Biochemist: The site on this SMI1/KNR4 family protein from an unclassified Lactobacillus is mostly loops, with acidic side chains beside greasy ones. How does a small helical binder satisfy the charges while covering the hydrocarbon?

The target sequence is: MIEFVHLKINPSFDNKYVFAECFFQFGDVVIGDPDVRVLADSLKLSFDDAILRLNHQDNIFCNEENLVNQLSILSEDVLKNTVLPTCIESFDGDIGFFIYYNKQEFLVIKAWGTEDFMFIQMSKADYLKQLEQAVKEL

The starting 79-residue minibinder is: RRGGRALRKLLIFLAPFFDDEDLRFMEENFSFQQADLILHFAGRYSPDASDEEIEDFVRQYFSNEEIAEALLSILRRAR

Co-folded model of the target and the binder:
């Protein structure tokens, strides 16, 4: 199992605020911006929302004939379909979905500013476990 | 630079506290982190913040002098 969540937590000078830097790394591919700092509480809410959304998503089935069309449809309503944290600058513009392709689960990602989707074989359960672990640290 | 969609959504949550001109100023001059800090401060601020509390917040988190002075004025008006 790839451990993909990278999280740093830094209190402010006066300890009134807690900041977080967060990104996901899948091999050579980075999702999110390592240089962005946000409030940890805001990031926690974004993670909780992503967890809730993924737990209530229907499965999305793709094959070679419909794959490009399905990816287009999923990208039109990113907020409905994404498994990434939303409404937070850390992941703003990144795309990630789960699909079933050839009876296997894939996390399909596209980093902001790139053209191509990347397919990572990973279960929804493993993905959720790592988001839930990150929430505990926030 | 990433798109500003997260910032624009955050500004919607700031709209009950600030008029349109001030929101436009924030959109043009603040990062997402700075706007998020203002929202957090405004939520805590809604009973009352003293002038000293406002000044301490602004001076600590906003280093550009012109922007800091504008924000001080905005926060004092919004109180």
């Amino acid at each position: 199992m790839i451990e993909f969540v990278h999280l740093k937590i830094n209190p402010s000078f006066d300890n009134k605020y807690v900041f977080a830097e967060c990104f996901f790394q899948f091999g050579d591919v980075v999702i999110g911006d390592p240089d962005v700092r946000v409030l940890a509480d805001s990031l926690k809410l974004s993670f909780d929302d992503a967890i809730l959304r993924l737990n209530h998503q229907d499965n999305i089935f793709c094959n070679e004939e419909n794959l490009v069309n399905q990816l287009s449809i999923l990208s039109e309503d990113v907020l409905k379909n994404t498994v990434l944290p939303t409404c937070i600058e850390s992941f703003d513009g990144d795309i990630g979905f789960f699909i079933y392709y050839n009876k296997q689960e894939f996390l399909v990602i596209k980093a902001w500013g790139t053209e191509d989707f990347m397919f990572i074989q990973m279960s929804k359960a493993d993905y959720l476990k790592q988001l839930e672990q990150a929430v505990k640290e926030l | 630079r990433r798109g500003g969609r997260a910032l624009r959504k955050l500004l919607i949550f700031l709209a009950p506290f600030f008029d349109d001109e001030d929101l436009r100023f924030m959109e043009e001059n603040f990062s997402f982190q700075q706007a998020d800090l203002i929202l957090h401060f405004a939520g805590r601020y809604s009973p009352d913040a003293s002038d000293e509390e406002i000044e301490d917040f602004v001076r600590q988190y906003f280093s550009n002098e012109e922007i800091a002075e504008a924000l001080l004025s905005i926060l004092r008006r919004a109180r």

Structural biologist: All structures and outcomes here are computed, not measured. In the starting model, the binder's N-terminus meets target Asp33, Asp92 and Asp94, while its third and fourth helices cover target Tyr17, Phe19, Val38 and Leu39. Each mutant is compared with the reference, the best design so far.

Biochemist: What about lysine in place of the binder's Arg1, phenylalanine in place of Gln33, glutamate in place of Asp36 and tyrosine in place of His40?

Structural biologist: That ranks lower, with no reliable pose. In the reference, the last three lie along helix 3, against target Phe19 and Leu39. Enlarging them together may crowd that face.

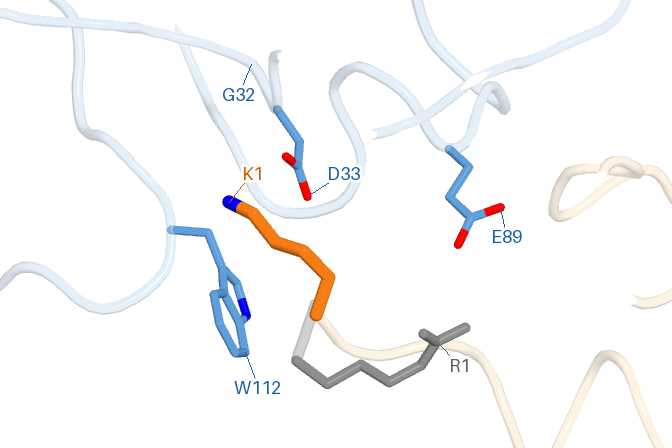
Lysine in place of Arg1 near target Glu89 and Trp112, with old side chains gray, new ones orange and target residues blue. In every panel, a dashed line is a polar contact in that particular model; only those that persist from model to model count as bonds in the text.

Biochemist: Tyrosine in place of both Arg1 and Arg5, histidine in place of Gln33 and proline in place of Phe41?

Structural biologist: It ranks far lower, and its placement is uncertain. Positive charge disappears near an acidic patch, and proline could disrupt helix 3, where Phe41 grazes target Tyr17.

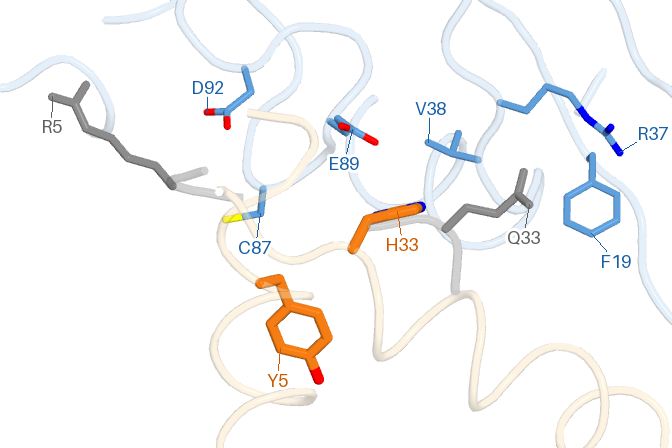
Histidine in place of Gln33 and tyrosine in place of Arg5, overlaid on the earlier pose near target Phe19 and Asp92.

Biochemist: Alanine in place of Arg5, leucine in place of Phe32, arginine in place of Gln33 and valine in place of Tyr61?

Structural biologist: Far lower, without a dependable pose. Phe32 covers target Val38, Ile88 and Glu89, and Tyr61 hydrogen-bonds to target Ser12 and Asp14. Smaller aliphatic replacements probably leave gaps, and valine cannot supply that hydroxyl.

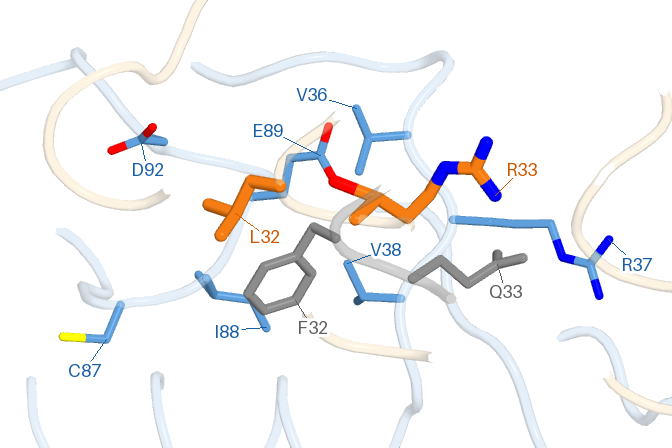
Arginine in place of Gln33 and leucine in place of Phe32, near target Arg37, Val38 and Ile88.

Biochemist: Glutamine in place of Phe13 and aspartate in place of Ser63?

Structural biologist: This mutant ranks higher and becomes the reference. Neither position, in helix 1 or the loop after helix 4, steadily touches the target before or after, so contacts don't explain the gain.

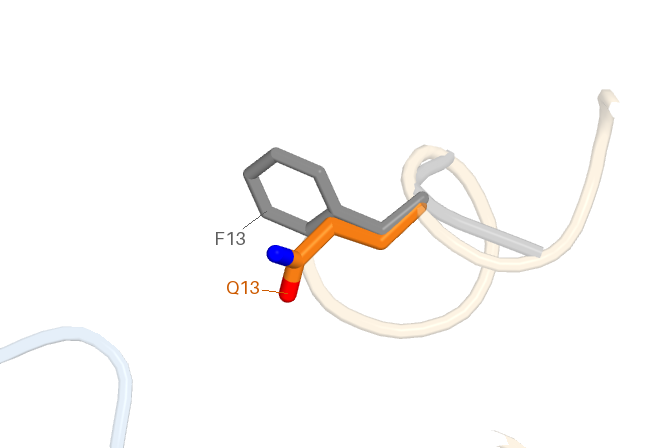
Glutamine in place of binder Phe13, with no target residue close enough to draw.

Biochemist: Leucine in place of Arg1, tyrosine in place of Gln33, and methionine in place of both Asp36 and Phe57?

Structural biologist: The ranking falls sharply, and no trustworthy pose emerges. Asp36 hydrogen-bonds to target Ser42 and Phe57 rests on target Tyr17; methionine is probably a poor substitute for either the carboxylate or the ring.

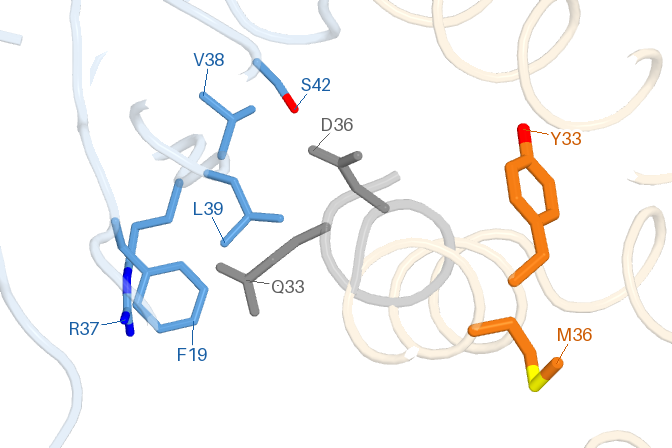
Tyrosine in place of Gln33 and methionine in place of Asp36, overlaid on the earlier pose near target Phe19, Leu39 and Ser42.

Biochemist: Leucine in place of Arg1, tyrosine in place of Phe32, leucine in place of Gln33 and glutamate in place of Asp56?

Structural biologist: It ranks higher, and all four carry forward. Tyr32 keeps the ring's packing and adds a hydrogen bond to the backbone of target Cys87. Leu33 retains glutamine's contacts with target Phe19 and Arg37 and extends to Val38 and Leu39, a patch suited to hydrocarbon. Glu56, longer than aspartate, reaches target Lys16 from helix 4 to form a salt bridge. Leu1 loses arginine's faint contacts. The credit can't be divided among them.

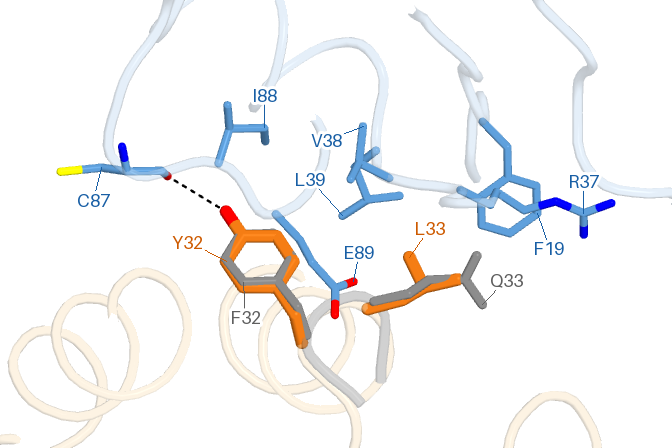
Tyrosine in place of Phe32 and leucine in place of Gln33, near target Phe19, Val38, Leu39 and Cys87.

Biochemist: Phenylalanine in place of Tyr32, threonine in place of Leu33, glutamate in place of Asp36 and aspartate in place of Ala42?

Structural biologist: Much lower, with the pose unresolved. The hydroxyl that bonds to target Cys87 is gone, and threonine offers less greasy surface. Aspartate, though outside the interface, may also weaken helix 3.

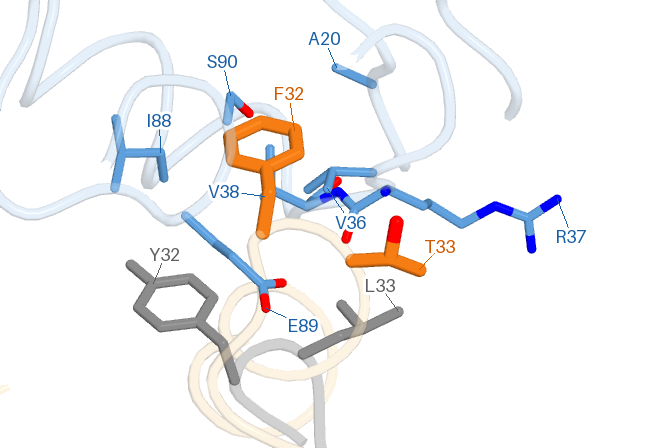
Phenylalanine in place of Tyr32 and threonine in place of Leu33, overlaid on the earlier pose near target Val38 and Ile88.

Biochemist: Phenylalanine in place of Arg5, serine in place of Ala6, and tyrosine in place of both His40 and Phe41?

Structural biologist: This ranks far lower too, with no convincing placement. Arg5 and Ala6 make backbone hydrogen bonds to target Asp92, and Ala6 nestles against target Cys87 and Ile88. Polar serine may suit that spot poorly.

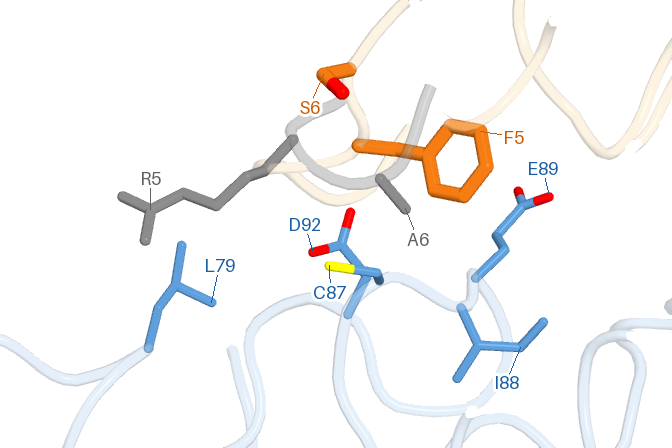
Phenylalanine in place of Arg5 and serine in place of Ala6, near target Leu79, Ile88 and Asp92.

Biochemist: Tyrosine in place of Asp36 and tryptophan in place of Gln60?

Structural biologist: The pair ranks far lower, leaving the pose in doubt. Asp36 sits against target Leu39 and Ser42, and Gln60 against target Phe13. Either large ring might overfill its space.

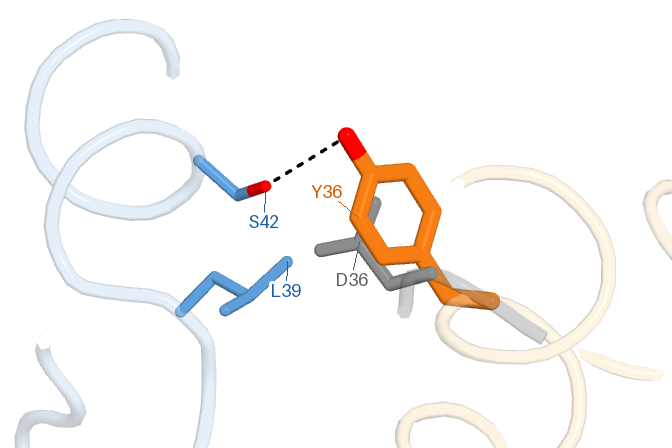
Tyrosine in place of Asp36, beside target Leu39 and Ser42.

Biochemist: Serine in place of Gly3, proline in place of Lys9, phenylalanine in place of Tyr32 and glutamate in place of Asp36?

Structural biologist: A steep drop in rank, and no credible pose. Lys9 leans on target Cys87 from helix 1, which proline could distort, and the Tyr32 hydroxyl is removed again.

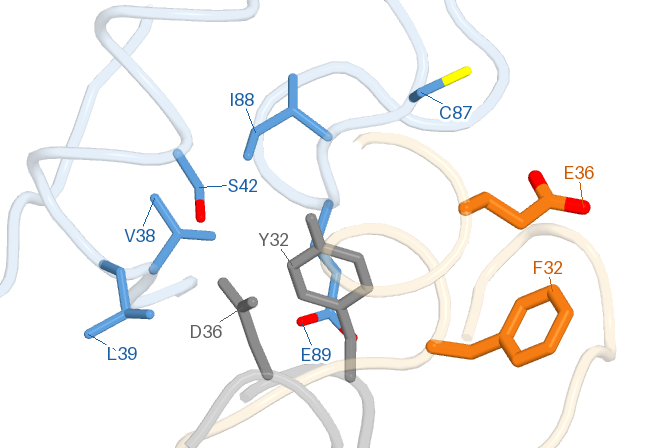
Phenylalanine in place of Tyr32 and glutamate in place of Asp36, near target Val38, Ser42 and Cys87.

Biochemist: Serine in place of Gly4 and histidine in place of Tyr61?

Structural biologist: It ranks far lower. His61 still touches target Tyr17, but Ser4 loses glycine's backbone hydrogen bond to target Asp92. Elsewhere, Arg2 stops packing against target Asp92, Ala6 leaves target Cys87, and Arg44 loses its bond to the target's Lys16 backbone. The start of helix 1 may need glycine's compactness, though histidine could contribute.

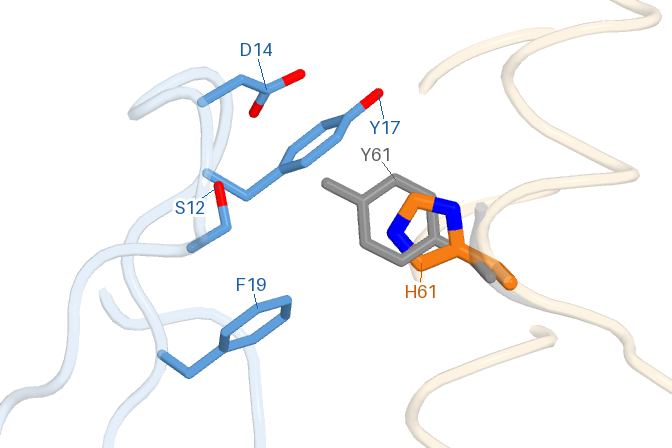
Histidine in place of Tyr61, near target Ser12, Asp14 and Tyr17.

Biochemist: Lysine in place of Arg2, arginine in place of Ala6, phenylalanine in place of Leu33 and histidine in place of Glu56?

Structural biologist: Far lower, with no settled pose. Arg2 pairs with target Asp94 and bonds to the target's Asp92 backbone; lysine keeps the charge but lacks the broad guanidinium. Arginine may not fit at position 6, and histidine gives up the charge partnering target Lys16.

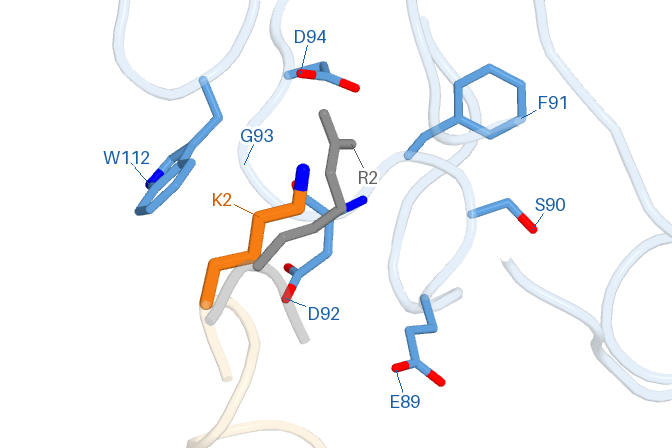
Lysine in place of Arg2, near target Asp92, Asp94 and Trp112.

Biochemist: Serine in place of Arg2, arginine in place of Lys9, proline in place of Glu56 and phenylalanine in place of Tyr61?

Structural biologist: Again it ranks far lower, and its position is unreliable. The side chains forming salt bridges with target Asp94 and Lys16 are both gone, and proline may bend helix 4.

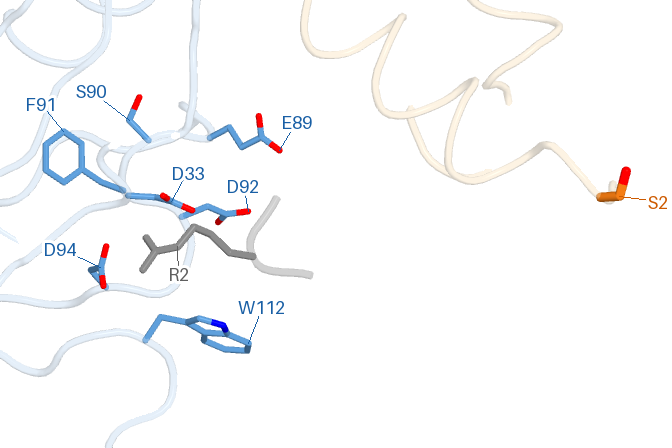
Serine in place of Arg2, overlaid on the earlier pose near target Asp33, Asp92 and Asp94.

Biochemist: Methionine in place of Lys9, phenylalanine in place of Tyr32, glutamine in place of Leu33 and glutamate in place of Asp36?

Structural biologist: This mutant ranks well below the reference. Met9 still touches target Cys87, and Glu36 keeps the bond to target Ser42 while adding one to the target's Leu39 backbone. But Phe32 loses the bond to target Cys87, Gln33 touches only target Phe19, and Leu37 and Arg44 lose their contacts with target Leu39 and Lys16. Those losses along helix 3 seem to outweigh the gain.

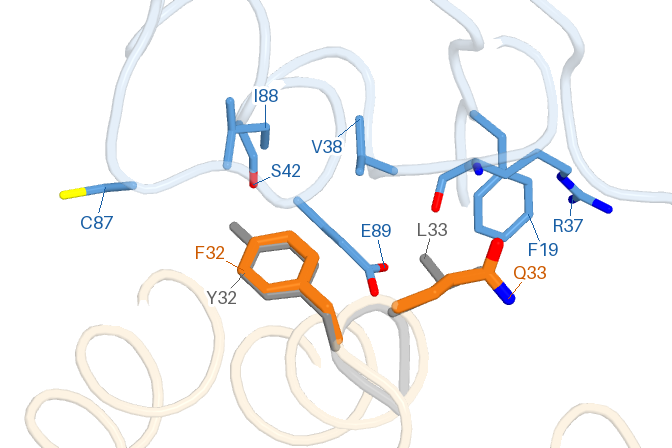
Phenylalanine in place of Tyr32 and glutamine in place of Leu33, near target Phe19, Val38 and Cys87.

Biochemist: Arginine in place of Leu1, methionine in place of Phe30, histidine in place of Tyr45 and glutamate in place of Gln60?

Structural biologist: It ranks higher and takes over as the reference. Arg1 lies against target Trp112, and Arg44 gains contact with target Tyr17; arginine commonly pairs well with aromatic rings. Positions 30 and 45 remain outside the interface, and Glu60 gives up contact with target Phe13. No change is tested alone.

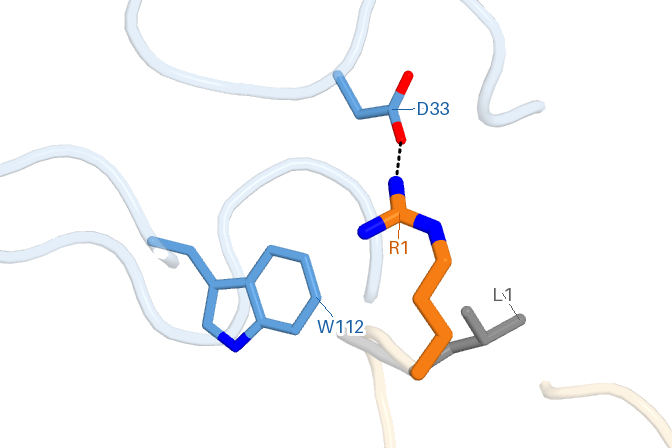
Arginine in place of Leu1, near target Asp33 and Trp112.

Biochemist: Methionine in place of both Arg5 and Phe41, glutamine in place of Arg44 and isoleucine in place of Phe57?

Structural biologist: That ranks far lower. Met5 keeps its backbone bond to target Asp92 but leaves target Leu79. Gln44 loses target Lys16 and Tyr17, and Ile57, like Met41, only brushes that tyrosine. Lys9 picks up target Leu79, but Gly3 and Tyr61 lose bonds to target Asp92 and Asp14. Thinner coverage of target Tyr17 is a plausible cause.

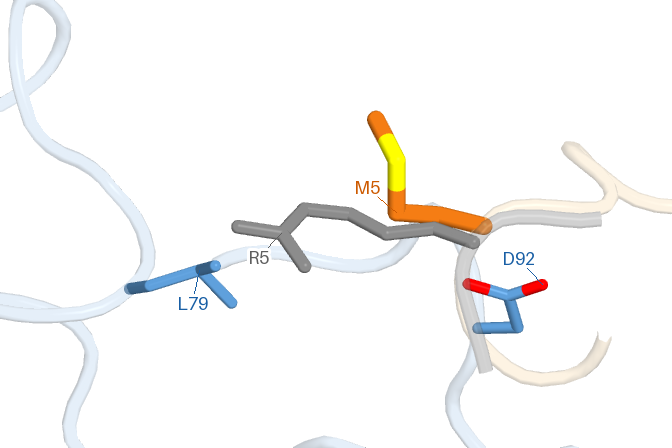
Methionine in place of Arg5, near target Leu79 and Asp92.

Biochemist: Which design is best overall?

Structural biologist: The one that restores Arg1 and carries Gln13, Met30, Tyr32, Leu33, His45, Glu56, Glu60 and Asp63. It ranks far higher than the start, with a confidently predicted interface.

Its sequence is: RRGGRALRKLLIQLAPFFDDEDLRFMEENMSYLQADLILHFAGRHSPDASDEEIEEFVREYFDNEEIAEALLSILRRAR

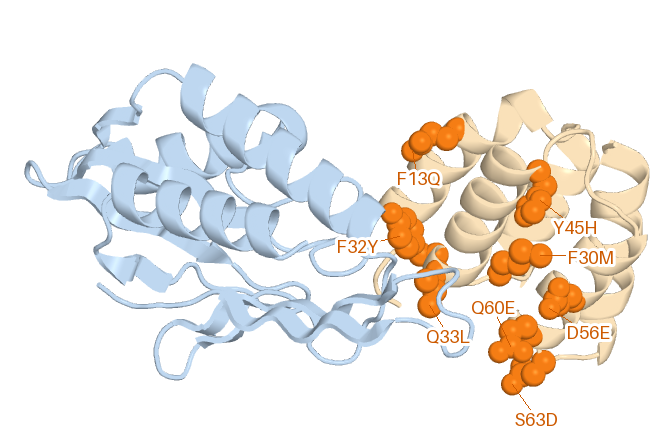
The final complex, with the target pale blue, the binder pale orange and side chains differing from the start as orange spheres.

Biochemist: So what does this target want?

Structural biologist: The predictions favor arginine at binder position 2 for target Asp33 and Asp94, then a compact Gly3, Gly4, Arg5, Ala6 stretch offering its backbone to target Asp92. On helix 3, they favor Tyr32 bonding to the target's Cys87 backbone, Leu33 and Leu37 on the greasy patch around target Leu39, and Asp36 beside target Ser42. Arg44, Phe57 and Tyr61 surround target Tyr17, while Glu56 pairs with target Lys16.

They disfavor prolines within helices, larger residues at positions 4, 6 and 36, polar or aromatic replacements for Leu33, and losing Arg2 or the rings at 57 and 61. Since changes always come in groups, each preference remains an inference.